Side-chain swaps in an antibody Fv against a Labrys Hpt domain-containing protein

The target, an Hpt domain-containing protein from Labrys: MACCTRRPAAIGCSRFFPIKEASITEDPIARLRLRFVDRARDQLDALRTLAKDLATSTREDHADLVRIAHSLSGASGTFGFPEVSRCAFELETALTTPDGADPAAIRRHLAVLITELEAALG

The starting antibody Fv: VH: QVQLVQSGAEVKKPGASVKVSCKASGYTFTGYDIHWVRQAPGQGLEWMGYIDPRLRIIKYNEKFKGKATMTSDTSASTAYMELSSLRSDDTAVYYCARDESEDFDGLAYWGQGTTVTVSS VL: DIVMTQSPSTLSASVGDRVTITCKASQSILNMLAWYQQKPGKAPKLLISDANKLQSGVPSRFSGSGSGTEFTLTISSLQPDDFATYFCQQYKHRPLTFGQGTKLEIK

Folding the sequences together gives this model.
């Protein structure tokens, strides 16, 4: 929910790749992207821990995964990471399916999201 | 009137643990990170890490991994920090603090501090 | 870790003086620097964010400047309430780090 309530100006801005260090203090969206990247690295670490726990457990409570996936899905595209956003959306969808979550699908979608984050945050 | 109210001073023996609380009011608790900062007697400030109570994400300063454990209870609008295996050099004032905004403009709101004294 | 080095460590001054405290970062932090004031027995108080943005309720005699690796806090006309310890803090990179502090004492 917090990512969905971020300021509209950040959502309406064009994405710029690559971002040079010198342009960051002159471009408000570039600065917000730096803060997003720092937070995304923390989320990646959390996802890696959850992936390890998922592999060794039959837990059916995925609330932490849903919260992180929802946050990344809502914010990543705005800050120039559309593939992360898509992968996060697919994971969230798999986790919240009305028929019950398929553990194998969850593990697969989580692995894909982690791979995309590792590539994006490099 | 954002407020962060911390639990009272603690005197502990080496090897014990302590859990400091930080009760938030005057704002939506899940909307902002809670940071923890320590200050040893006569010393400067050290950032210990933060907890994001919405995403339940925690980032520790590497220096305090294994020493500190951060948690939160959203129903009580309260953040906690537990220090384990206390030693005399853990004697310090421990502060909780909140960002000015979601975009990190410094730590605008601080608890009053909790003095933890570790002595034999 | 980004090391923040303040100078001087202690500064003696009189009411009415103009004082300047310097903070140096070990690598560029752009403008991502805050200044705090701390009085004995009290929590730090945020004075300035983003190197030069004065916080609400902070007297206009406080100002900040700098970018990159060198920053200054200036008090244009020192008042009795300003005798305290001052800390800079960077928030560009994790871990967040503070300068060691500058104690501003009455002469």
């Amino acid at each position: 929910m917090a990512c969905c309530t971020r300021r509209p100006a950040a959502i309406g801005c064009s994405r710029f790749f690559p971002i040079k260090e010198a342009s960051i203090t002159e471009d408000p969206i570039a600065r917000l992207r730096l803060r997003f990247v720092d937070r995304a690295r923390d989320q990646l670490d959390a996802l890696r821990t959850l992936a390890k726990d998922l592999a060794t457990s039959t837990r059916e409570d995925h609330a932490d995964l849903v919260r992180i996936a929802h946050s990344l899905s809502g914010a990543s595209g705005t800050f120039g990471f559309p593939e992360v956003s898509r992968c996060a959306f697919e994971l969230e969808t798999a986790l919240t399916t009305p028929d019950g979550a398929d553990p194998a699908a969850i593990r697969r979608h989580l692995a894909v999201l982690i791979t995309e984050l590792e590539a994006a945050l490099g | 009137q954002v407020q962060l109210v911390q639990s009272g001073a603690e005197v502990k023996k080496p090897g014990a643990s302590v859990k400091v609380s930080c009760k938030a009011s005057g704002y939506t608790f899940t909307g902002y990170d809670i940071h923890w900062v320590r200050q040893a007697p006569g010393q400067g400030l050290e950032w210990m890490g933060y907890i994001d109570p919405r995403l339940r994400i925690i980032k520790y300063n590497e220096k305090f991994k294994g020493k500190a454990t951060m948690t939160s209870d959203t129903s009580a609008s309260t953040a906690y920090m537990e220090l384990s295996s206390l030693r005399s050099d853990d004697t310090a004032v421990y502060y909780c603090a909140r960002d000015e905004s979601e975009d990190f403009d410094g730590l605008a709101y601080w608890g009053q501090g909790t003095t933890v004294t570790v002595s034999s | 870790d980004i090391v923040m080095t303040q100078s001087p460590s202690t500064l003696s001054a009189s009411v009415g003086d103009r004082v300047t405290i310097t903070c140096k970062a070990s690598q560029s932090i752009l403008n991502m620097l805050a200044w705090y004031q701390q009085k004995p027995g009290k929590a730090p108080k945020l004075l300035i964010s983003d190197a030069n943005k004065l916080q609400s309720g902070v007297p206009s005699r406080f100002s900040g400047s700098g970018s990159g690796t060198e920053f200054t806090l200036t008090i244009s006309s020192l008042q009795p309430d300003d005798f305290a310890t001052y800390f800079c803090q960077q928030y560009k990179h994790r871990p967040l780090t503070f300068g060691q502090g500058t104690k501003l004492e009455i002469k």

The site is largely helical and rich in arginine. It centres on target Arg31, Arg35, Arg39 and Asp42, with target Ile24 and Thr25 toward the light chain and target Gln43, Arg67, Ile68 and Ser71 toward heavy CDR2. Binder residues are marked heavy or light and numbered sequentially along each chain. All structures and changes in binding described here are computed, and none has been checked by measurement.

Round 1 makes the swaps heavy Y50R and light M32N, and predicted binding weakens sharply. In the starting design, which is the first baseline, heavy Tyr50 lies against target Arg39 and hydrogen-bonds to target Asp42, while light Met32 only grazes the site. The variant has no reliable placement. An arginine beside target Arg39 may be repelled, although the swaps are not tested separately. Both are dropped.

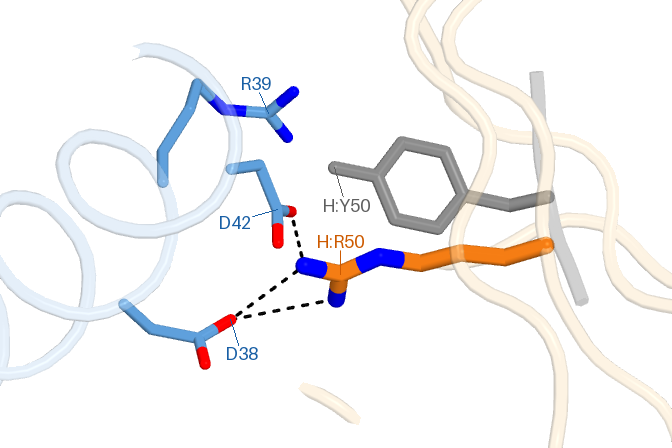
Heavy Y50R beside target Asp38, Arg39 and Asp42, with the old side chain gray, the new one orange and target residues blue. Here and below, any dashes link polar atoms that lie close in one sampled model; the description keeps to bonds found in a majority of the models.

In round 2, the sequence containing heavy D33E and D99E is predicted to bind more tightly. Heavy Asp33 pairs only with target Arg39, and heavy Asp99 has no steady partner. As glutamates, both form salt bridges to target Arg35, and heavy Glu33 still holds target Arg39. The extra methylene probably supplies the necessary reach. Nearby, heavy Glu102 gains a backbone hydrogen bond with target Arg35 and light Arg94 pairs with target Asp38, while heavy Asp52 releases target Arg39. This becomes the baseline.

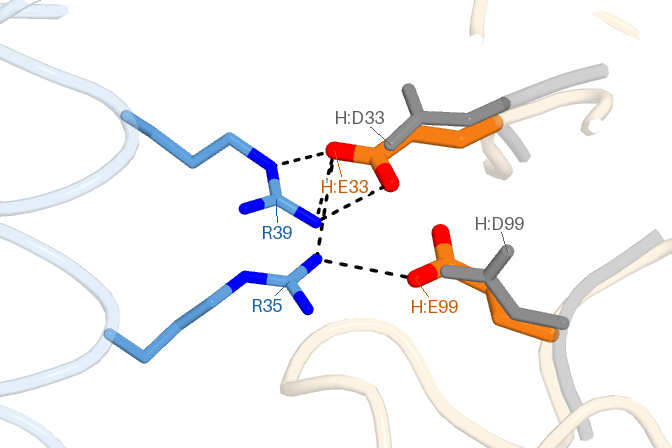
Heavy D33E and D99E with target Arg35 and Arg39.

In round 3, the heavy R56Y and K59L form is expected to grip far less tightly. Heavy Arg56 sits near the like charge of target Arg67, and heavy Lys59 rests on target Asp42. No dependable pose emerges for the variant. Losing a positive charge beside the aspartate may outweigh any relief of repulsion, and the baseline stands.

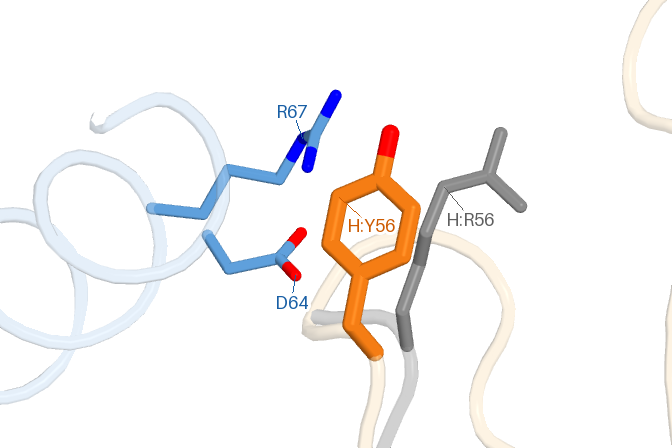
Heavy R56Y, overlaid on the baseline pose, near target Asp64 and Arg67.

For round 4, the model estimates that heavy E99Q diminishes binding. Glutamine has nearly the shape of glutamate but no charge, and the salt bridge to target Arg35 disappears with nothing steady in its place. Heavy Glu33 also loses its bridge to that arginine. This lone swap suggests that the charge itself matters, so heavy Glu99 stays.

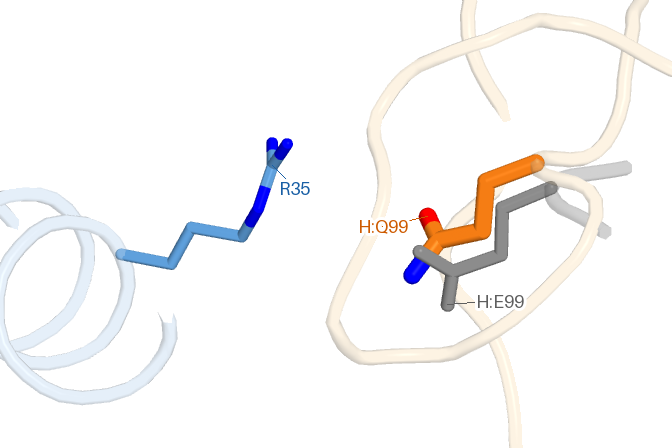
Heavy E99Q with target Arg35.

In round 5, heavy E33D, R54D and F104G with light L30D render the modelled binder much less sticky. The set shortens the acid that bridges target Arg35 and Arg39, removes a ring from target Arg35 and reverses a peripheral charge. It also puts an acid where light Leu30 meets target Glu21 and Ile24, plausibly a poor match for both. With no trustworthy pose, the cause remains open, and the set is discarded.

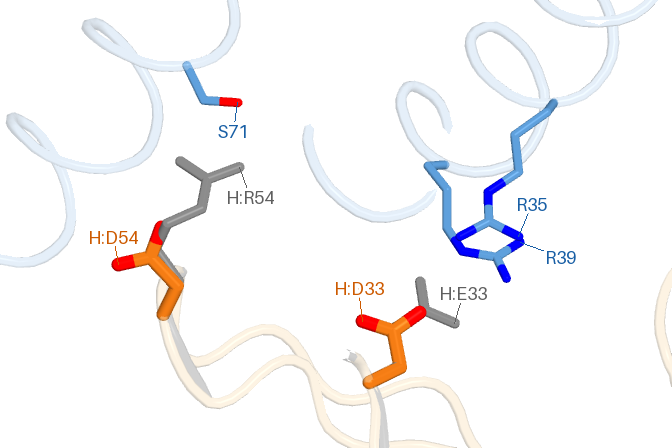
Heavy E33D and R54D, overlaid on the baseline pose, with target Arg35, Arg39 and Ser71.

Round 6 evaluates heavy Y50H, L55G and I57R with light M32Y, and the computed call is strongly unfavorable. In the baseline, heavy Leu55 and Ile57 cover the patch around target Gln43, Arg67 and Ile68. Glycine would strip away part of that cover, and arginine would add bulk and charge to it. The heavy Tyr50 hydrogen bond and the light Met32 contact with target Arg31 are also at risk. The variant cannot be placed with confidence and is not kept.

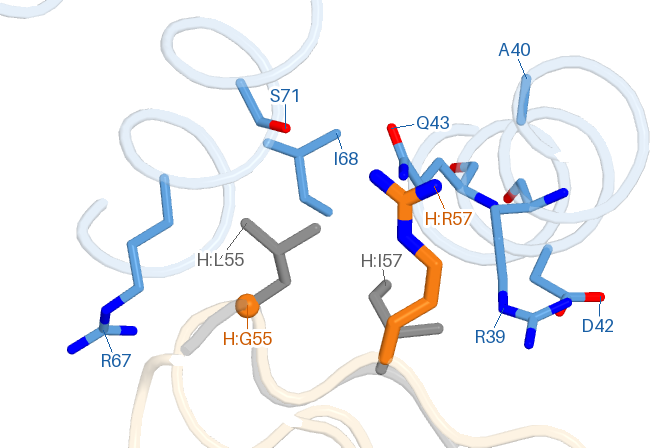
Heavy I57R and L55G, overlaid on the baseline pose, with target residues including Asp42, Gln43, Arg67 and Ile68.

With heavy H35A and R54P plus light K92I and R94H in round 7, predicted binding falls steeply. Of the replaced residues, only light Arg94 is firmly engaged, pairing with target Asp38 and Asp42 despite lying near target Arg39. A shorter, mostly neutral histidine would probably lose those bridges, though no credible pose is available to show it. The baseline is unchanged.

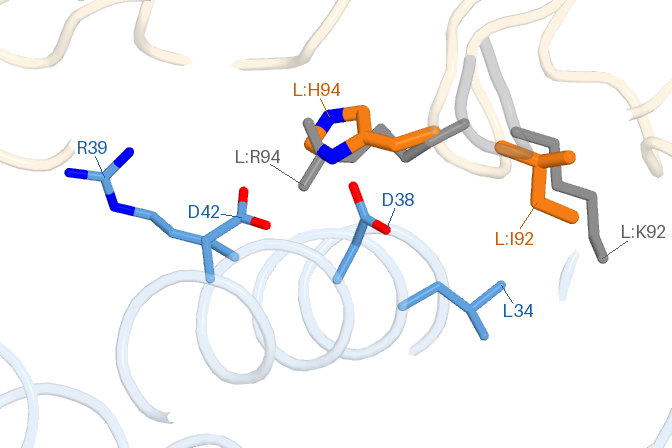
Light R94H and K92I with target Leu34, Asp38, Arg39 and Asp42.

In round 8, the sequence containing heavy F104G alone is predicted to bind more tightly. The phenylalanine lies against target Arg35, whereas the glycine merely brushes target Arg31. Heavy Asp105 now forms a salt bridge to target Arg35, and heavy Glu102 loses its backbone hydrogen bond there. Removing the ring may give the loop room or flexibility to present the acid. The swap joins the baseline, and it appears not to explain round 5 by itself.

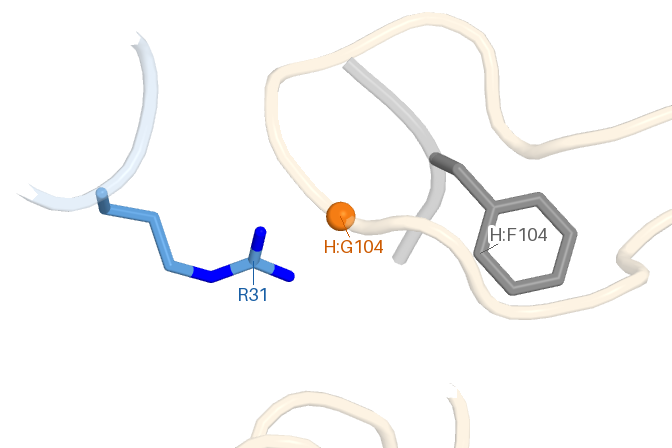
Heavy F104G near target Arg31, with the earlier binder overlaid on the new pose.

In round 9, the form with heavy E33D, Y50V and R56K and light N31H is expected to grip far more loosely. Valine cannot reproduce the hydrogen bond from heavy Tyr50 to target Asp42, and the shorter acid may fall short of target Arg35. The other swaps alter residues beside target Arg67 and Thr25. The variant settles into no clear position and is set aside.

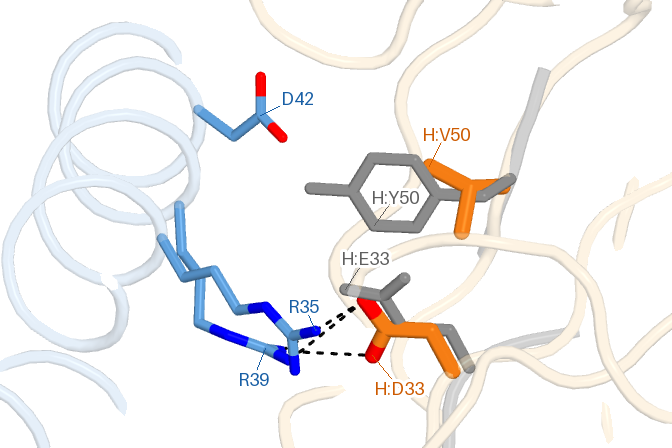
Heavy E33D and Y50V with target Arg35, Arg39 and Asp42.

For round 10, the model estimates that heavy E33Q and I57H greatly diminish binding. The first neutralizes a partner of target Arg35 and Arg39. The second puts a polar ring where isoleucine fits against target Asp42, Gln43, Ala46 and Ile68. Either could account for the lack of a reliable pose, and neither is carried forward.

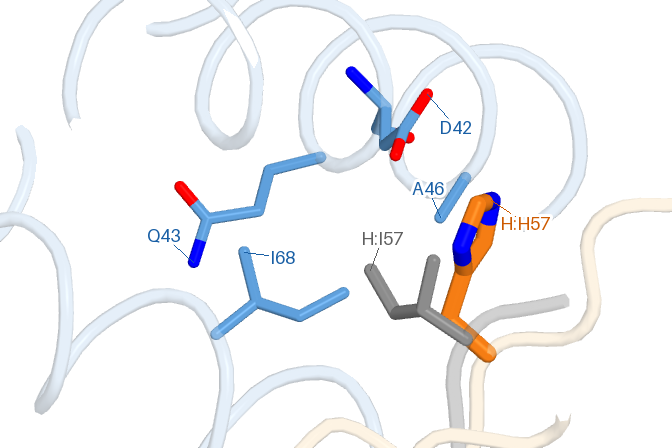
Heavy I57H with target Asp42, Gln43, Ala46 and Ile68.

In round 11, light N31D and K92R make the modelled binder stickier. Light Asp31 keeps the asparagine's contact with target Thr25 and adds a salt bridge to target Arg31. Light Lys92 hardly reaches target Asp38, whereas the arginine pairs with target Glu21. Light Met32 also settles against target Leu34, while light Arg94 loses its bridge to target Asp38. Better charge matching is a likely reason for the gain, and the pair enters the baseline together.

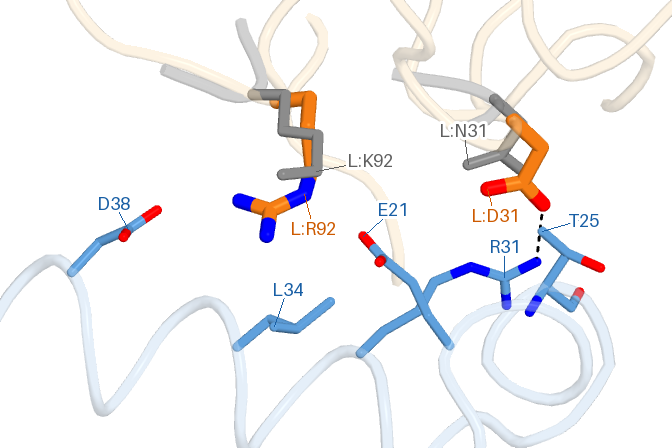
Light N31D and K92R with target Glu21, Thr25, Arg31, Leu34 and Asp38.

Round 12 evaluates heavy L55F, R56K and E99D with light R92L, and the prediction is markedly unfavorable. The set shortens the acid that holds target Arg35 and removes the charge facing target Glu21. It also changes both heavy Leu55 and Arg56 where they touch target Arg67. Lost salt bridges or crowding by phenylalanine could be responsible, but there is no firm pose to inspect. The baseline holds.

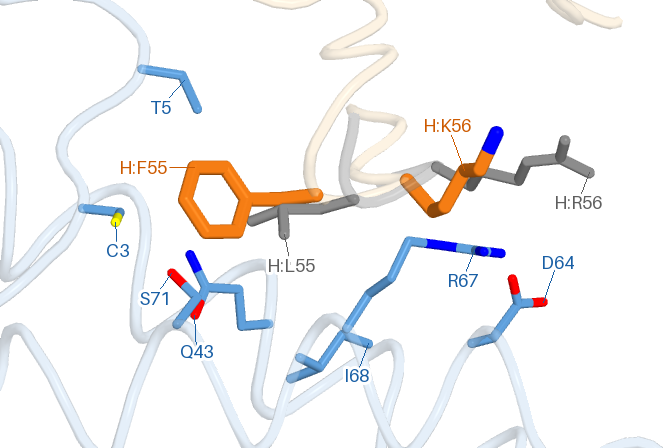
Heavy L55F and R56K, overlaid on the baseline pose, with target residues including Gln43, Arg67, Ile68 and Ser71.

With heavy E33D, L55Y and I57H plus light M32Y in round 13, computed binding weakens greatly. Rings replace the aliphatic side chains around target Gln43 and the flexible methionine on target Leu34, while the acid facing target Arg35 and Arg39 is shortened. These surfaces may lack room for rings, although the acid swap confounds that reading. The variant has no convincing placement and is dropped.

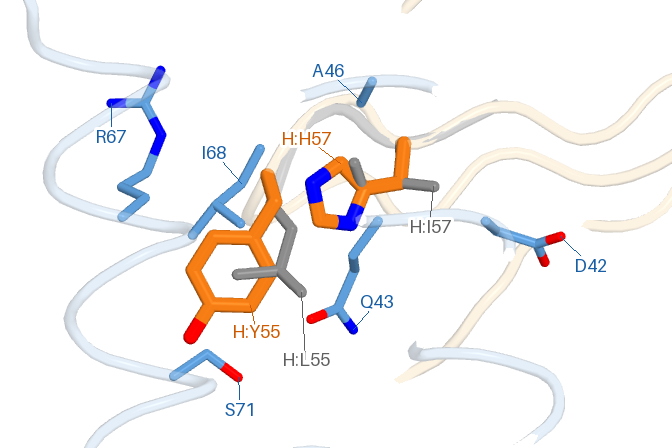
Heavy L55Y and I57H, overlaid on the baseline pose, with target residues including Asp42, Gln43, Arg67 and Ile68.

In round 14, the sequence containing heavy R56K, I57V and E102D with light D50N is predicted to bind more tightly. Heavy Lys56 only skims target Arg67, which may ease the repulsion felt by the arginine, and heavy Val57 keeps the isoleucine's partners. Heavy Asp102 makes a backbone hydrogen bond with target Arg7, where the glutamate has no steady contact. Light Asn50 sits more fully against target Arg31 than the aspartate does, and heavy Asp103 gains a salt bridge to that arginine. No single swap can take the credit, and all pass into the baseline.

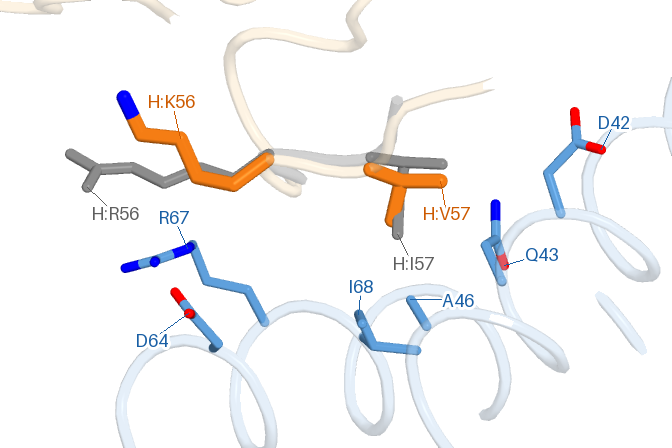
Heavy I57V and R56K with target Asp42, Gln43, Ala46, Asp64, Arg67 and Ile68.

In round 15, the form with heavy G31D and E33D and light D31N and R92K is expected to grip far less tightly. In the baseline, heavy Gly31 bonds backbone to backbone with target Arg6, heavy Glu33 pairs with target Arg39, light Asp31 pairs with target Arg31, and light Arg92 leans on target Leu34. Replacing the glycine may disturb its backbone fit, and the other swaps restore starting residues. No reliable pose results, and the baseline is retained.

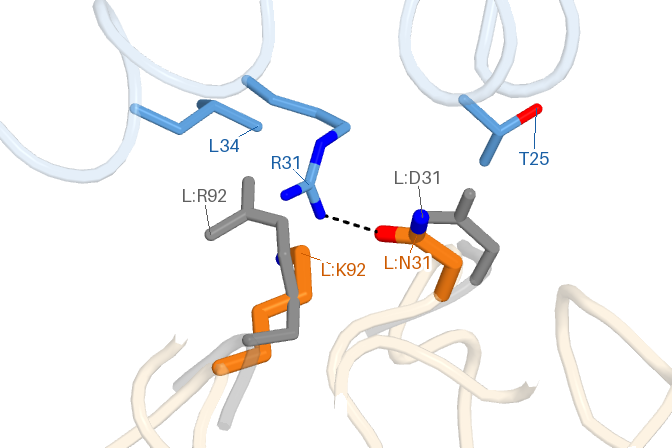
Light D31N and R92K with target Thr25, Arg31 and Leu34.

The best design overall comes from round 14. It carries heavy D33E, R56K, I57V, D99E, E102D and F104G with light N31D, D50N and K92R. Its interface is modelled with confidence, and its predicted binding is far better than that of the starting design.

Its sequence: VH: QVQLVQSGAEVKKPGASVKVSCKASGYTFTGYEIHWVRQAPGQGLEWMGYIDPRLKVIKYNEKFKGKATMTSDTSASTAYMELSSLRSDDTAVYYCAREESDDGDGLAYWGQGTTVTVSS VL: DIVMTQSPSTLSASVGDRVTITCKASQSILDMLAWYQQKPGKAPKLLISNANKLQSGVPSRFSGSGSGTEFTLTISSLQPDDFATYFCQQYRHRPLTFGQGTKLEIK

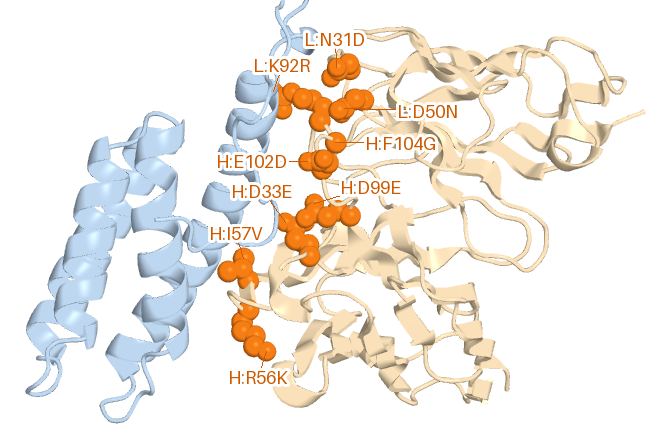
The whole final complex, with the target pale blue, the binder pale orange and side chains that differ from the start as orange spheres.

Above all, the predictions favor acids that reach the target's arginines: heavy Glu33 for target Arg39, heavy Glu99 and Asp105 for target Arg35, and heavy Asp103 and light Asp31 for target Arg31. Single swaps support a charge at heavy 99 and glycine over phenylalanine at heavy 104; the other preferences are inferred from contacts and grouped swaps. Target Asp42 is served by the hydrogen-bonding heavy Tyr50 and the basic light Arg94 and heavy Lys59. The patch around target Ile68 appears to suit modest aliphatic side chains at heavy 55 and 57, while nonpolar light Leu30 and Met32 cover target Ile24 and Leu34. The predictions disfavor combinations that shorten or neutralize the glutamates at heavy 33 and 99, remove the partners of target Asp42, or put rings, charge or glycine into the aliphatic patch.